The binder, an antibody Fv, covered a mostly helical surface of a DUF1330 domain-containing protein from Alphaproteobacteria, with a loop residue and a strand residue completing the site. All structures and outcomes here came from computational prediction, and real binding may differ.

Target sequence: MAKGYMVVHLNVTDPEQFERYREKVPATIAKYGGRYLVRGGAMETMEGDELPPRTVMLEFDSVEQAKAWYTSPEYQEIIGLRLGASTGQAQIVEGID

Starting design: VH: EVQLQQSGAELVRPGALVKLSCKASGFTVAYYEIHWVKQRPEQGLELIGWINLSKGKLIYDPKFQDKASITADTSSNTAYLQLSSLTSEDTAVYYCARGVISNIDYWGQGTTLTVSS VL: DIKMTQSPSSMSASLGESVTITCKASRDIRAALSWYQQKPWKSPKTLIYYAKYLMDGVPSRFSGSGSGQDYSLTISSLESDDTATYYCLQGYSNPYTFGSGTKLELK

This is the structural model for those sequences.
């Protein structure tokens, strides 16, 4: 079954609030079998307009598992900390076998 | 504390137009799906449609496409359901509900609409 | 449109028994199915999301299972408080569609 990926590009606008989010979110990811592949690592723009400077990539066993995490009570309880402290884009992407 | 507070009961005549409201607290309405669900007396649940402002999505079940108009207002954090050309078939309880990627997680208390001649 | 065939339409069962309610989708919905409980005169309450995950505060005697087109809700050790109508909802393809409901009464 193809993996599911959460790909996020953020511009952090409130670092203190975002840090509270960062402290809480790993436990929610782990509960749904996810793992970090990228968590704010150094980024270099290769082509086109610059993306928001913080990149996060998560891997789940499937798209369905990634969606279950995102919709979960655990994640939804804390998502407001991220939404209120950043701008950007987030996608769930189906991987290859 | 996520809450959806719906407007009060309506008694209206056939042919009228009504606009029901659903005020959200504890979350920003623009980032979520807001679903509207119809339930006639002694009947099951029917999804009318849903709106997500941040994704620019507005979806209707074809059955309701000529009956219902769903909108939302970020400044008041409120979603609306407008029903037109009312008939006795529109007598029902109408729920608003918050959705996250195909899952409804919180429900409003419902608004009873009675269409009576 | 995806049709959801929910069965049975109604049932009676005794305290302490186990019951299973099923929903069949007209095509694969990739576990994008949720279960709702509606007690008389109340708004619906979400029990289960993505086929098998319990919402906070839902007793563990409720469980969901299934994949592809076939999904079920099992209620074990029935209590009188379980008297309600149960609905499934597919959230895979718009328009999202409810099953027709299963009315459960305890005797």
């Amino acid at each position: 079954m193809a993996k599911g990926y959460m790909v996020v590009h953020l511009n952090v606008t409130d670092p203190e609030q975002f840090e509270r989010y960062r402290e809480k979110v790993p436990a929610t990811i782990a509960k749904y079998g996810g793992r970090y592949l990228v968590r704010g690592g150094a980024m270099e723009t290769m082509e086109g307009d610059e993306l928001p400077p913080r990149t996060v990539m998560l891997e789940f066993d499937s798209v369905e598992q990634a969606k279950a995490w995102y919709t979960s009570p655990e994640y939804q309880e804390i998502i407001g900390l991220r939404l209120g402290a950043s701008t950007g884009q987030a996608q769930i992407v189906e991987g290859i076998d | 504390e996520v809450q959806l507070q719906q407007s009060g009961a309506e008694l209206v005549r056939p042919g009228a137009l009504v606009k029901l409201s659903c005020k959200a607290s504890g979350f920003t309405v623009a980032y979520y799906e807001i679903h509207w669900v119809k339930q006639r007396p002694e009947q099951g649940l029917e999804l009318i449609g849903w709106i997500n402002l941040s994704k620019g999505k507005l979806i209707y079940d074809p059955k309701f496409q000529d009956k219902a108009s769903i909108t939302a207002d970020t400044s008041s954090n409120t979603a609306y359901l407008q029903l037109s050309s009312l008939t006795s078939e529109d007598t029902a309880v109408y729920y608003c509900a918050r959705g996250v990627i195909s899952n409804i997680d919180y429900w409003g208390q419902g608004t009873t609409l009675t269409v009576s001649s | 449109d995806i049709k959801m065939t929910q069965s049975p339409s109604s049932m009676s069962a005794s305290l302490g028994e186990s019951v299973t309610i099923t929903c069949k989708a007209s095509r694969d919905i990739r576990a994008a199915l949720s279960w709702y409980q509606q007690k008389p005169w109340k708004s619906p309450k979400t029990l289960i999301y993505y086929a098998k995950y319990l919402m906070d505060g839902v007793p563990s005697r409720f469980s969901g299972s299934g994949s592809g087109q076939d999904y079920s809700l099992t209620i074990s050790s029935l209590e009188s408080d379980d008297t309600a109508t149960y609905y499934c909802l597919q959230g895979y393809s718009n328009p999202y569609t409810f099953g027709s409901g299963t009315k459960l009464e305890l005797k």

Numbering runs sequentially along each chain. Binder residues are marked HC (heavy chain) or LC (light chain), and unmarked residues belong to the target.

At the start, CDR-H3 lay against Lys67, Tyr70, Thr71 and Gln76, while CDR-H1 reached Gln76 and Leu83. CDR-L2 and the adjoining framework covered Tyr32, Ala68, Pro73 and their neighbors, and CDR-L1 met Glu64 and Glu94. Each variant was built on and compared with the baseline, the best design up to that point.

## Variant 1

HC Ile101→Leu + LC Tyr49→Phe + LC Tyr50→Phe ranked better and became the baseline. In CDR-H3, HC Leu101 kept contact with Lys67 and Tyr70 but gave up Thr71. Framework residue LC Phe49 lost the hydrogen bond to Tyr32 while staying against Ala68, Ser72 and Pro73, and LC Phe50 in CDR-L2 retained Lys67 and Ala68. Both rings now reached Thr71, as did HC Asn103. Removing the hydroxyls may have let the rings settle closer on this small-residue surface, although no edit was tested alone.

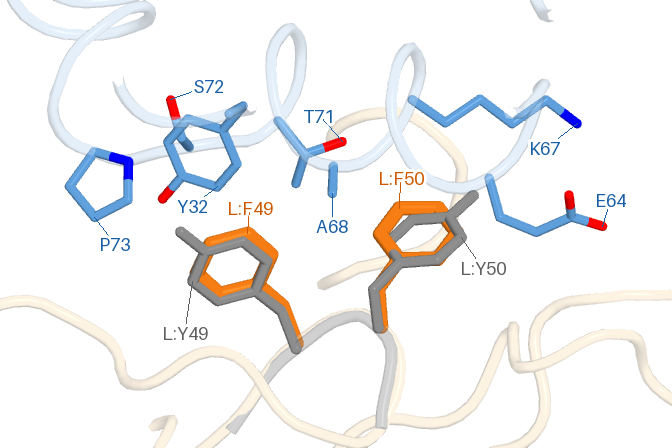
LC Tyr49→Phe and LC Tyr50→Phe near Lys67, Ala68, Thr71 and Pro73, with old side chains in gray, new ones in orange and target residues in blue. Only one of the repeated predictions is pictured each time, with dashes for its possible hydrogen bonds; only those that persist from model to model count as bonds in the text.

## Variant 2

LC Arg30→Tyr + LC Phe49→Ser + LC Asp56→Phe ranked far worse. No reliable pose emerged, so only the old contacts could guide interpretation. LC Arg30 in CDR-L1 had formed salt bridges with Glu64 and Glu94, which neutral tyrosine cannot do, and serine was probably too small to replace the LC Phe49 ring. The effect of a bulky residue at LC 56, beside Pro73, could not be separated.

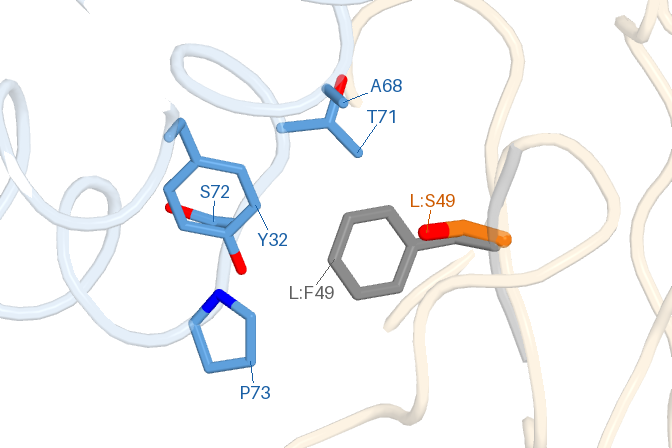
LC Phe49→Ser overlaid on the baseline pose, near Ala68, Thr71, Ser72 and Pro73.

## Variant 3

HC Tyr32→Asp + HC Leu101→Tyr was predicted to weaken binding greatly, and the binder could not be placed with confidence. HC Tyr32 in CDR-H1 had both leaned on Gln76 and hydrogen-bonded to it, a reach that aspartate lacks. Tyrosine at HC 101 may also have crowded Lys67 and Tyr70.

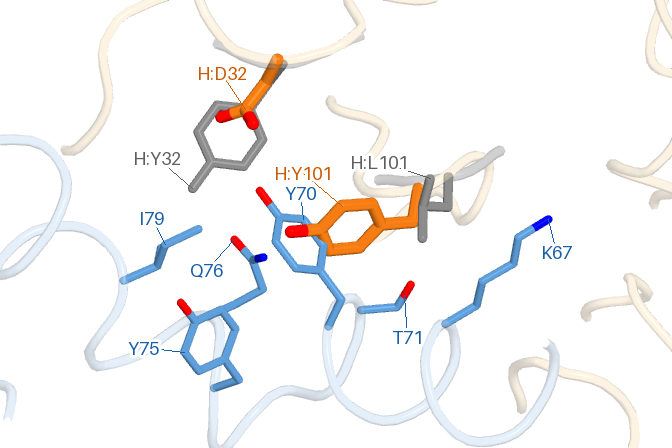
HC Leu101→Tyr and HC Tyr32→Asp overlaid on the baseline pose, near Lys67, Tyr70 and Gln76.

## Variant 4

HC Leu101→Gln + LC Arg30→Tyr + LC Phe50→Tyr + LC Asp56→Val ranked much worse, leaving the pose uncertain. Glutamine put a polar amide where leucine had met Tyr70 and Lys67, and the salt bridges of LC Arg30 were again forfeited. These seemed likelier causes than LC Tyr50, which the starting design had accommodated.

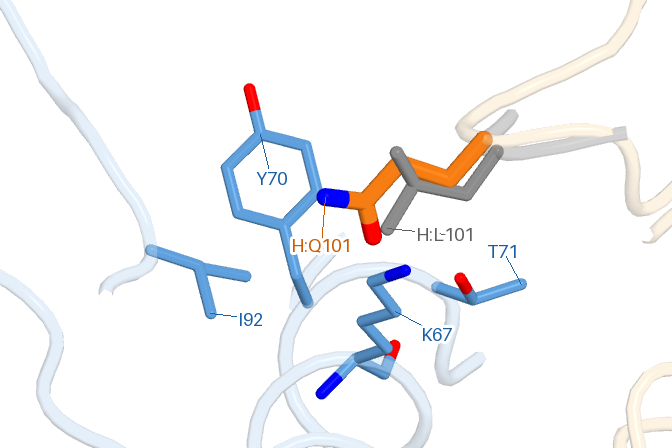
HC Leu101→Gln overlaid on the baseline pose, near Lys67, Tyr70 and Thr71.

## Variant 5

LC Phe49→Tyr + LC Phe50→Tyr + LC Tyr53→Phe ranked worse. LC Tyr49 regained its hydrogen bond to Tyr32, but both restored tyrosines lost Thr71, and LC Tyr50 also lost Ala68. HC Asn103 left Thr71, and LC Met55 left Pro73. In CDR-L2, LC Phe53 stayed against Tyr32 and Ala68 but had no hydroxyl for Gln65. Looser packing, the missing hydrogen bond or both could have accounted for the decline.

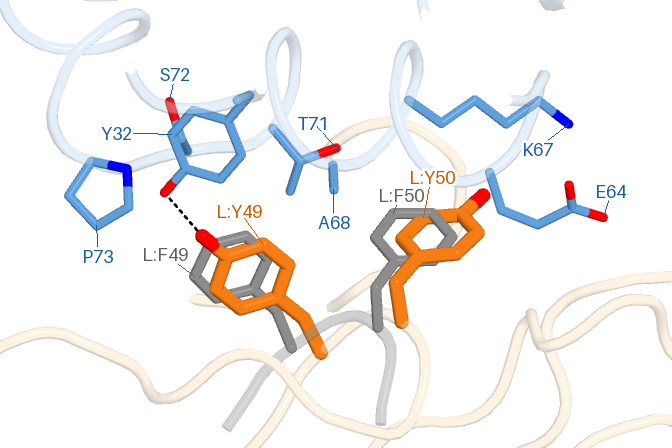
LC Phe49→Tyr and LC Phe50→Tyr near Tyr32, Lys67, Ala68 and Thr71.

## Variant 6

HC Val29→Ile + HC Ser102→Gly was predicted to strengthen binding, and both edits were carried forward. Neither position, in CDR-H1 and CDR-H3 respectively, touched the target consistently before or after, and HC Val100 lost its contact with Gln76. The contacts did not explain the gain, though a change in loop shape was possible.

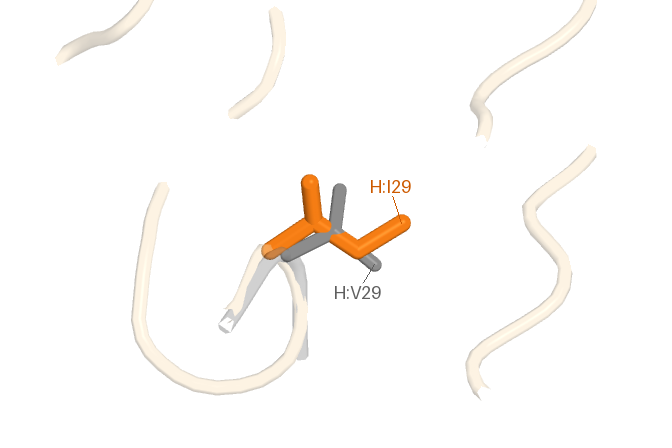
HC Val29→Ile, with no target residue close enough to be drawn.

## Variant 7

With HC Tyr32→Met + HC Leu101→Ser + LC Tyr53→Glu, the design ranked far worse and had no dependable pose. Methionine could not reproduce the tyrosine's hydrogen bond to Gln76, and serine offered little nonpolar surface to Lys67 and Tyr70. Glutamate placed a charge where a ring had covered Tyr32 and Ala68. Any of these might have been costly.

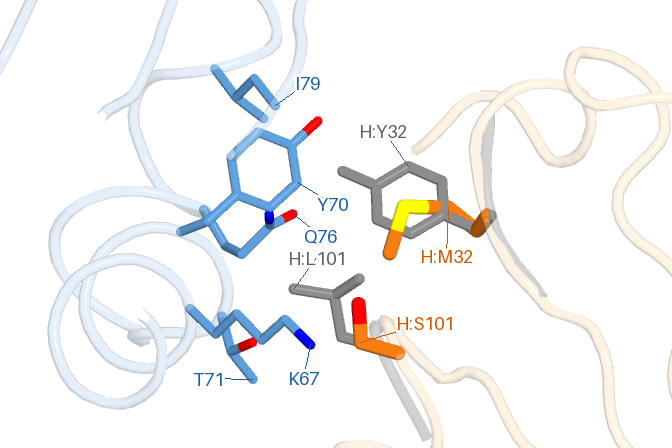
HC Leu101→Ser and HC Tyr32→Met overlaid on the baseline pose, near Lys67, Tyr70 and Gln76.

## Variant 8

HC Thr28→Asp + HC Asp105→Asn + LC Lys52→Glu + LC Asp56→Thr ranked better and replaced the baseline. LC Thr56 in CDR-L2 kept the contact with Pro73 while removing a negative charge near Glu74, so relief of repulsion was a plausible contributor. HC Asn105 in CDR-H3 now grazed Thr71 and Gln76, whereas LC Met55 slipped from Pro73. HC 28 and LC 52 made no lasting target contact in either form. No single edit could be credited.

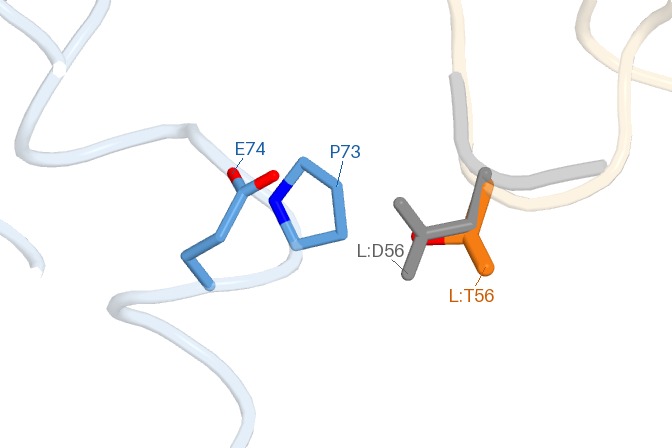
LC Asp56→Thr beside Pro73 and Glu74.

## Variant 9

HC Tyr32→Ser + HC Arg98→Pro + HC Val100→Leu + LC Arg30→Tyr ranked far below the baseline. LC Tyr30 held on to neither glutamate, and HC Ser32 only brushed Gln76, without the hydrogen bond. In CDR-H3, HC Pro98 remained as marginal to Gln76 as arginine had been, and HC Leu100 exchanged Tyr70 for Gln76.

The surrounding contacts shifted too. HC Leu101 moved from Lys67 to Thr71, which HC Asn103 and LC Phe49 lost. New contacts from HC Val2 to Glu77 and HC Tyr31 to Gly80 apparently did not make up for the missing polar interactions.

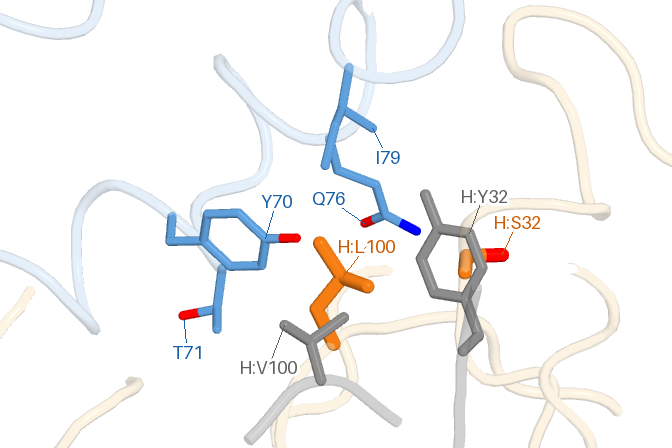
HC Val100→Leu and HC Tyr32→Ser near Tyr70, Thr71 and Gln76.

## Variant 10

A large loss of binding was predicted for HC Tyr31→Ile + HC Asn103→Tyr + LC Arg30→Tyr, and its placement was unresolved. The edits removed the CDR-H1 ring resting on Leu83, added CDR-H3 bulk beside Thr71 and took away the positive charge facing Glu64 and Glu94. Every variant with LC Tyr30 had fared badly, pointing to that charge, though other edits were always present.

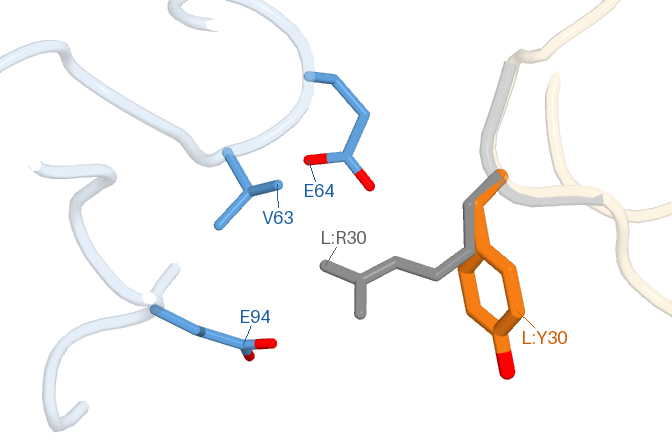
LC Arg30→Tyr overlaid on the baseline pose, near Val63, Glu64 and Glu94.

## Variant 11

HC Tyr31→Glu + HC Arg98→Tyr + LC Arg30→Thr + LC Phe49→Tyr ranked much worse, with no trustworthy complex. Threonine, like tyrosine, could not pair ionically with the two glutamates, and HC Glu31 was a poor chemical match for nonpolar Leu83. HC Arg98 had made little contact, and LC Tyr49 had allowed a pose in earlier designs.

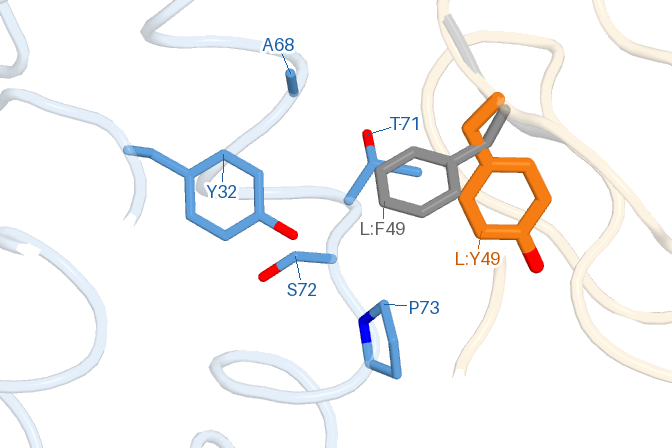
LC Phe49→Tyr overlaid on the baseline pose, near Tyr32, Ala68, Thr71 and Pro73.

## Variant 12

HC Tyr32→Gln + HC Arg98→Lys + LC Phe50→Asp + LC Tyr53→Leu was predicted to weaken binding sharply, and no pose was convincing. Although lysine preserved the charge at HC 98, the other edits stripped aromatic rings from Gln76, from Lys67, Ala68 and Thr71, and from Tyr32. Any attraction between LC Asp50 and Lys67 was apparently insufficient to offset this.

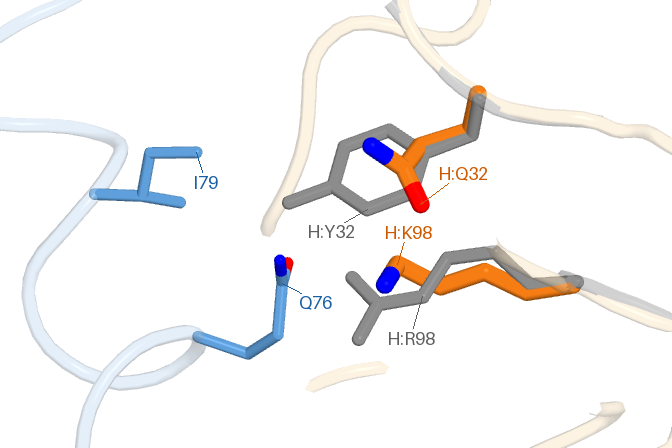
HC Tyr32→Gln and HC Arg98→Lys overlaid on the baseline pose, near Gln76 and Ile79.

## Variant 13

LC Ala31→Ser + LC Phe49→Ile + LC Met55→Asn ranked far worse and gave no settled binding mode. LC Ala31 had only skimmed Glu64, and LC Met55 had only skimmed Pro73, whereas LC Phe49 had spanned Ala68, Thr71, Ser72 and Pro73. Isoleucine was therefore the main suspect, being nonpolar but lacking the ring's broad, flat face.

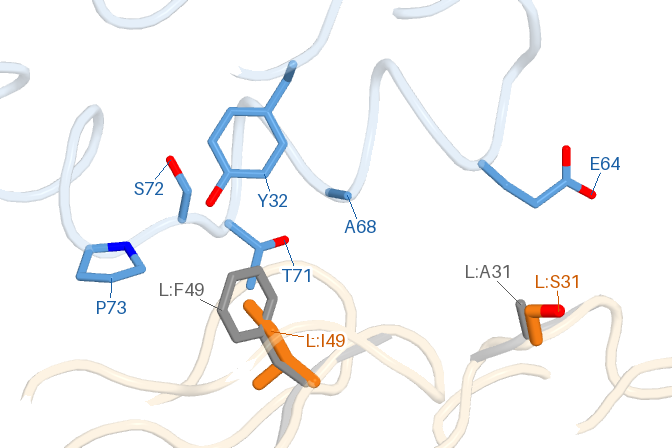
LC Phe49→Ile and LC Ala31→Ser overlaid on the baseline pose, near Glu64, Ala68, Thr71 and Pro73.

## Variant 14

For HC Tyr31→Leu + LC Tyr53→Pro, predicted binding was much weaker and the pose indeterminate. Proline could neither cover Tyr32 and Ala68 as tyrosine had nor hydrogen-bond to Gln65 through its side chain, and it may have distorted CDR-L2. Leucine suited Leu83 chemically but may have fallen short of it.

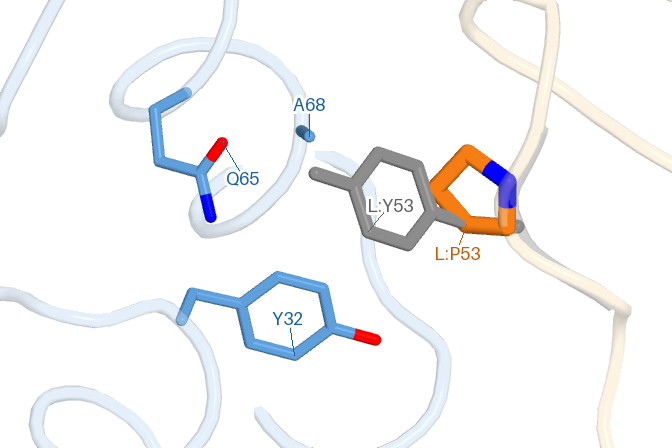
LC Tyr53→Pro overlaid on the baseline pose, near Tyr32, Gln65 and Ala68.

## Variant 15

HC Asn105→Asp + LC Tyr53→Met ranked far worse, without a credible pose. The first edit restored a peripheral residue that earlier baselines had carried, which made the second the likelier cause. A flexible, nonpolar side chain seemed unable to replace the ring against Tyr32 and Ala68 and the hydroxyl at Gln65.

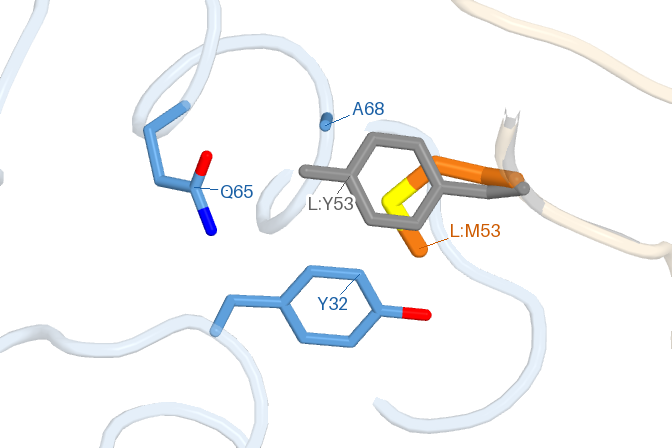
LC Tyr53→Met overlaid on the baseline pose, near Tyr32, Gln65 and Ala68.

## Variant 16

HC Tyr31→Phe + HC Tyr32→Phe + HC Val100→Thr + HC Asn103→Tyr ranked worse. HC Phe31 kept Leu83, and HC Thr100 kept Tyr70 and Thr71, though with a more polar side chain. HC Phe32 left Gln76 for Ile79 and Leu83, and HC Arg98 took over hydrogen bonding to Gln76.

HC Tyr103 made only faint contact with Thr71, and LC Phe49 and LC Phe50 both lost it, while HC Leu101 gained it and LC Phe49 reached Tyr32. As in variant 5, the decline coincided with these rings leaving Thr71.

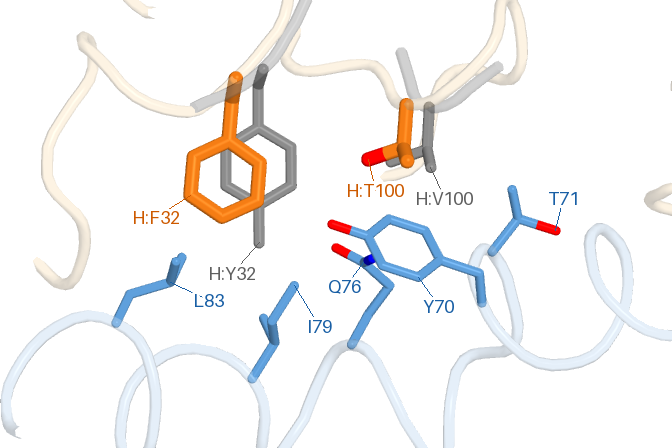
HC Val100→Thr and HC Tyr32→Phe near Tyr70, Thr71, Gln76, Ile79 and Leu83.

## Variant 17

HC Arg98→Tyr + LC Tyr53→Arg was predicted to weaken binding severely, and the model found no firm placement. Arginine can donate hydrogen bonds, but it brought a flexible, charged side chain to the ring's site on Tyr32 and Ala68, close to Lys31. HC Arg98 had hardly touched Gln76, although its replacement might have disturbed the base of CDR-H3.

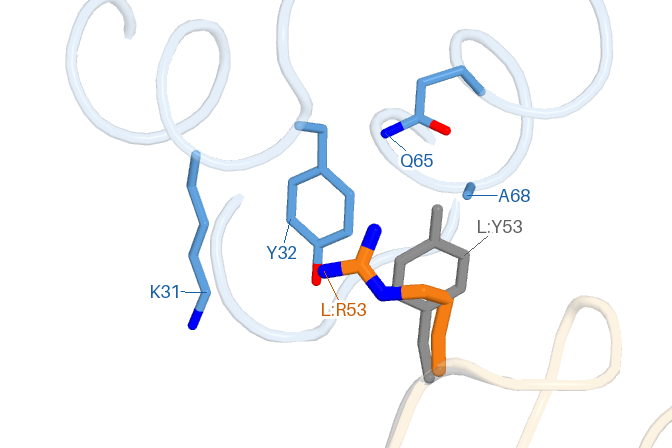
LC Tyr53→Arg overlaid on the baseline pose, near Lys31, Tyr32, Gln65 and Ala68.

## The final design and the target's preferences

Variant 8, which also carried the edits of variants 1 and 6, was the best design. It ranked far better than the start, and its interface was predicted with confidence.

Final design: VH: EVQLQQSGAELVRPGALVKLSCKASGFDIAYYEIHWVKQRPEQGLELIGWINLSKGKLIYDPKFQDKASITADTSSNTAYLQLSSLTSEDTAVYYCARGVLGNINYWGQGTTLTVSS VL: DIKMTQSPSSMSASLGESVTITCKASRDIRAALSWYQQKPWKSPKTLIFFAEYLMTGVPSRFSGSGSGQDYSLTISSLESDDTATYYCLQGYSNPYTFGSGTKLELK

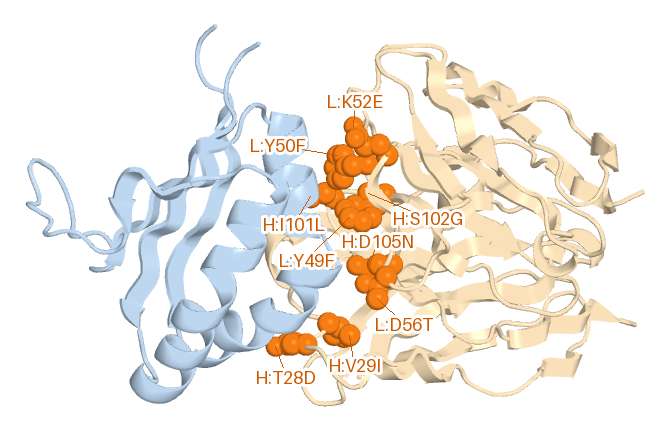
The whole final complex, with the target in pale blue, the binder in pale orange and side chains that differ from the start as orange spheres.

Because edits always came in groups, preferences at single positions remained inferences. At the center of the site, the predictions favored nonpolar packing: phenylalanines at LC 49 and LC 50 over Ala68 and Thr71, and medium-sized aliphatic residues, HC Val100 and HC Leu101, against Tyr70. HC Asn103 added a small side chain at Thr71, and HC Tyr31 laid a ring on Leu83.

Around this center, they favored specific polar partners: LC Arg30 for Glu64 and Glu94, HC Tyr32 for Gln76, and LC Tyr53 to cover Tyr32 and Ala68 while hydrogen-bonding to Gln65. Every variant that replaced any of these ranked worse. Near Glu74, the best design had neutral threonine at LC 56 in place of aspartate.

The predictions argued against removing the charge at LC 30, placing polar or bulky residues at HC 101, and trading the interface's aromatic rings for non-aromatic side chains, even hydrophobic ones.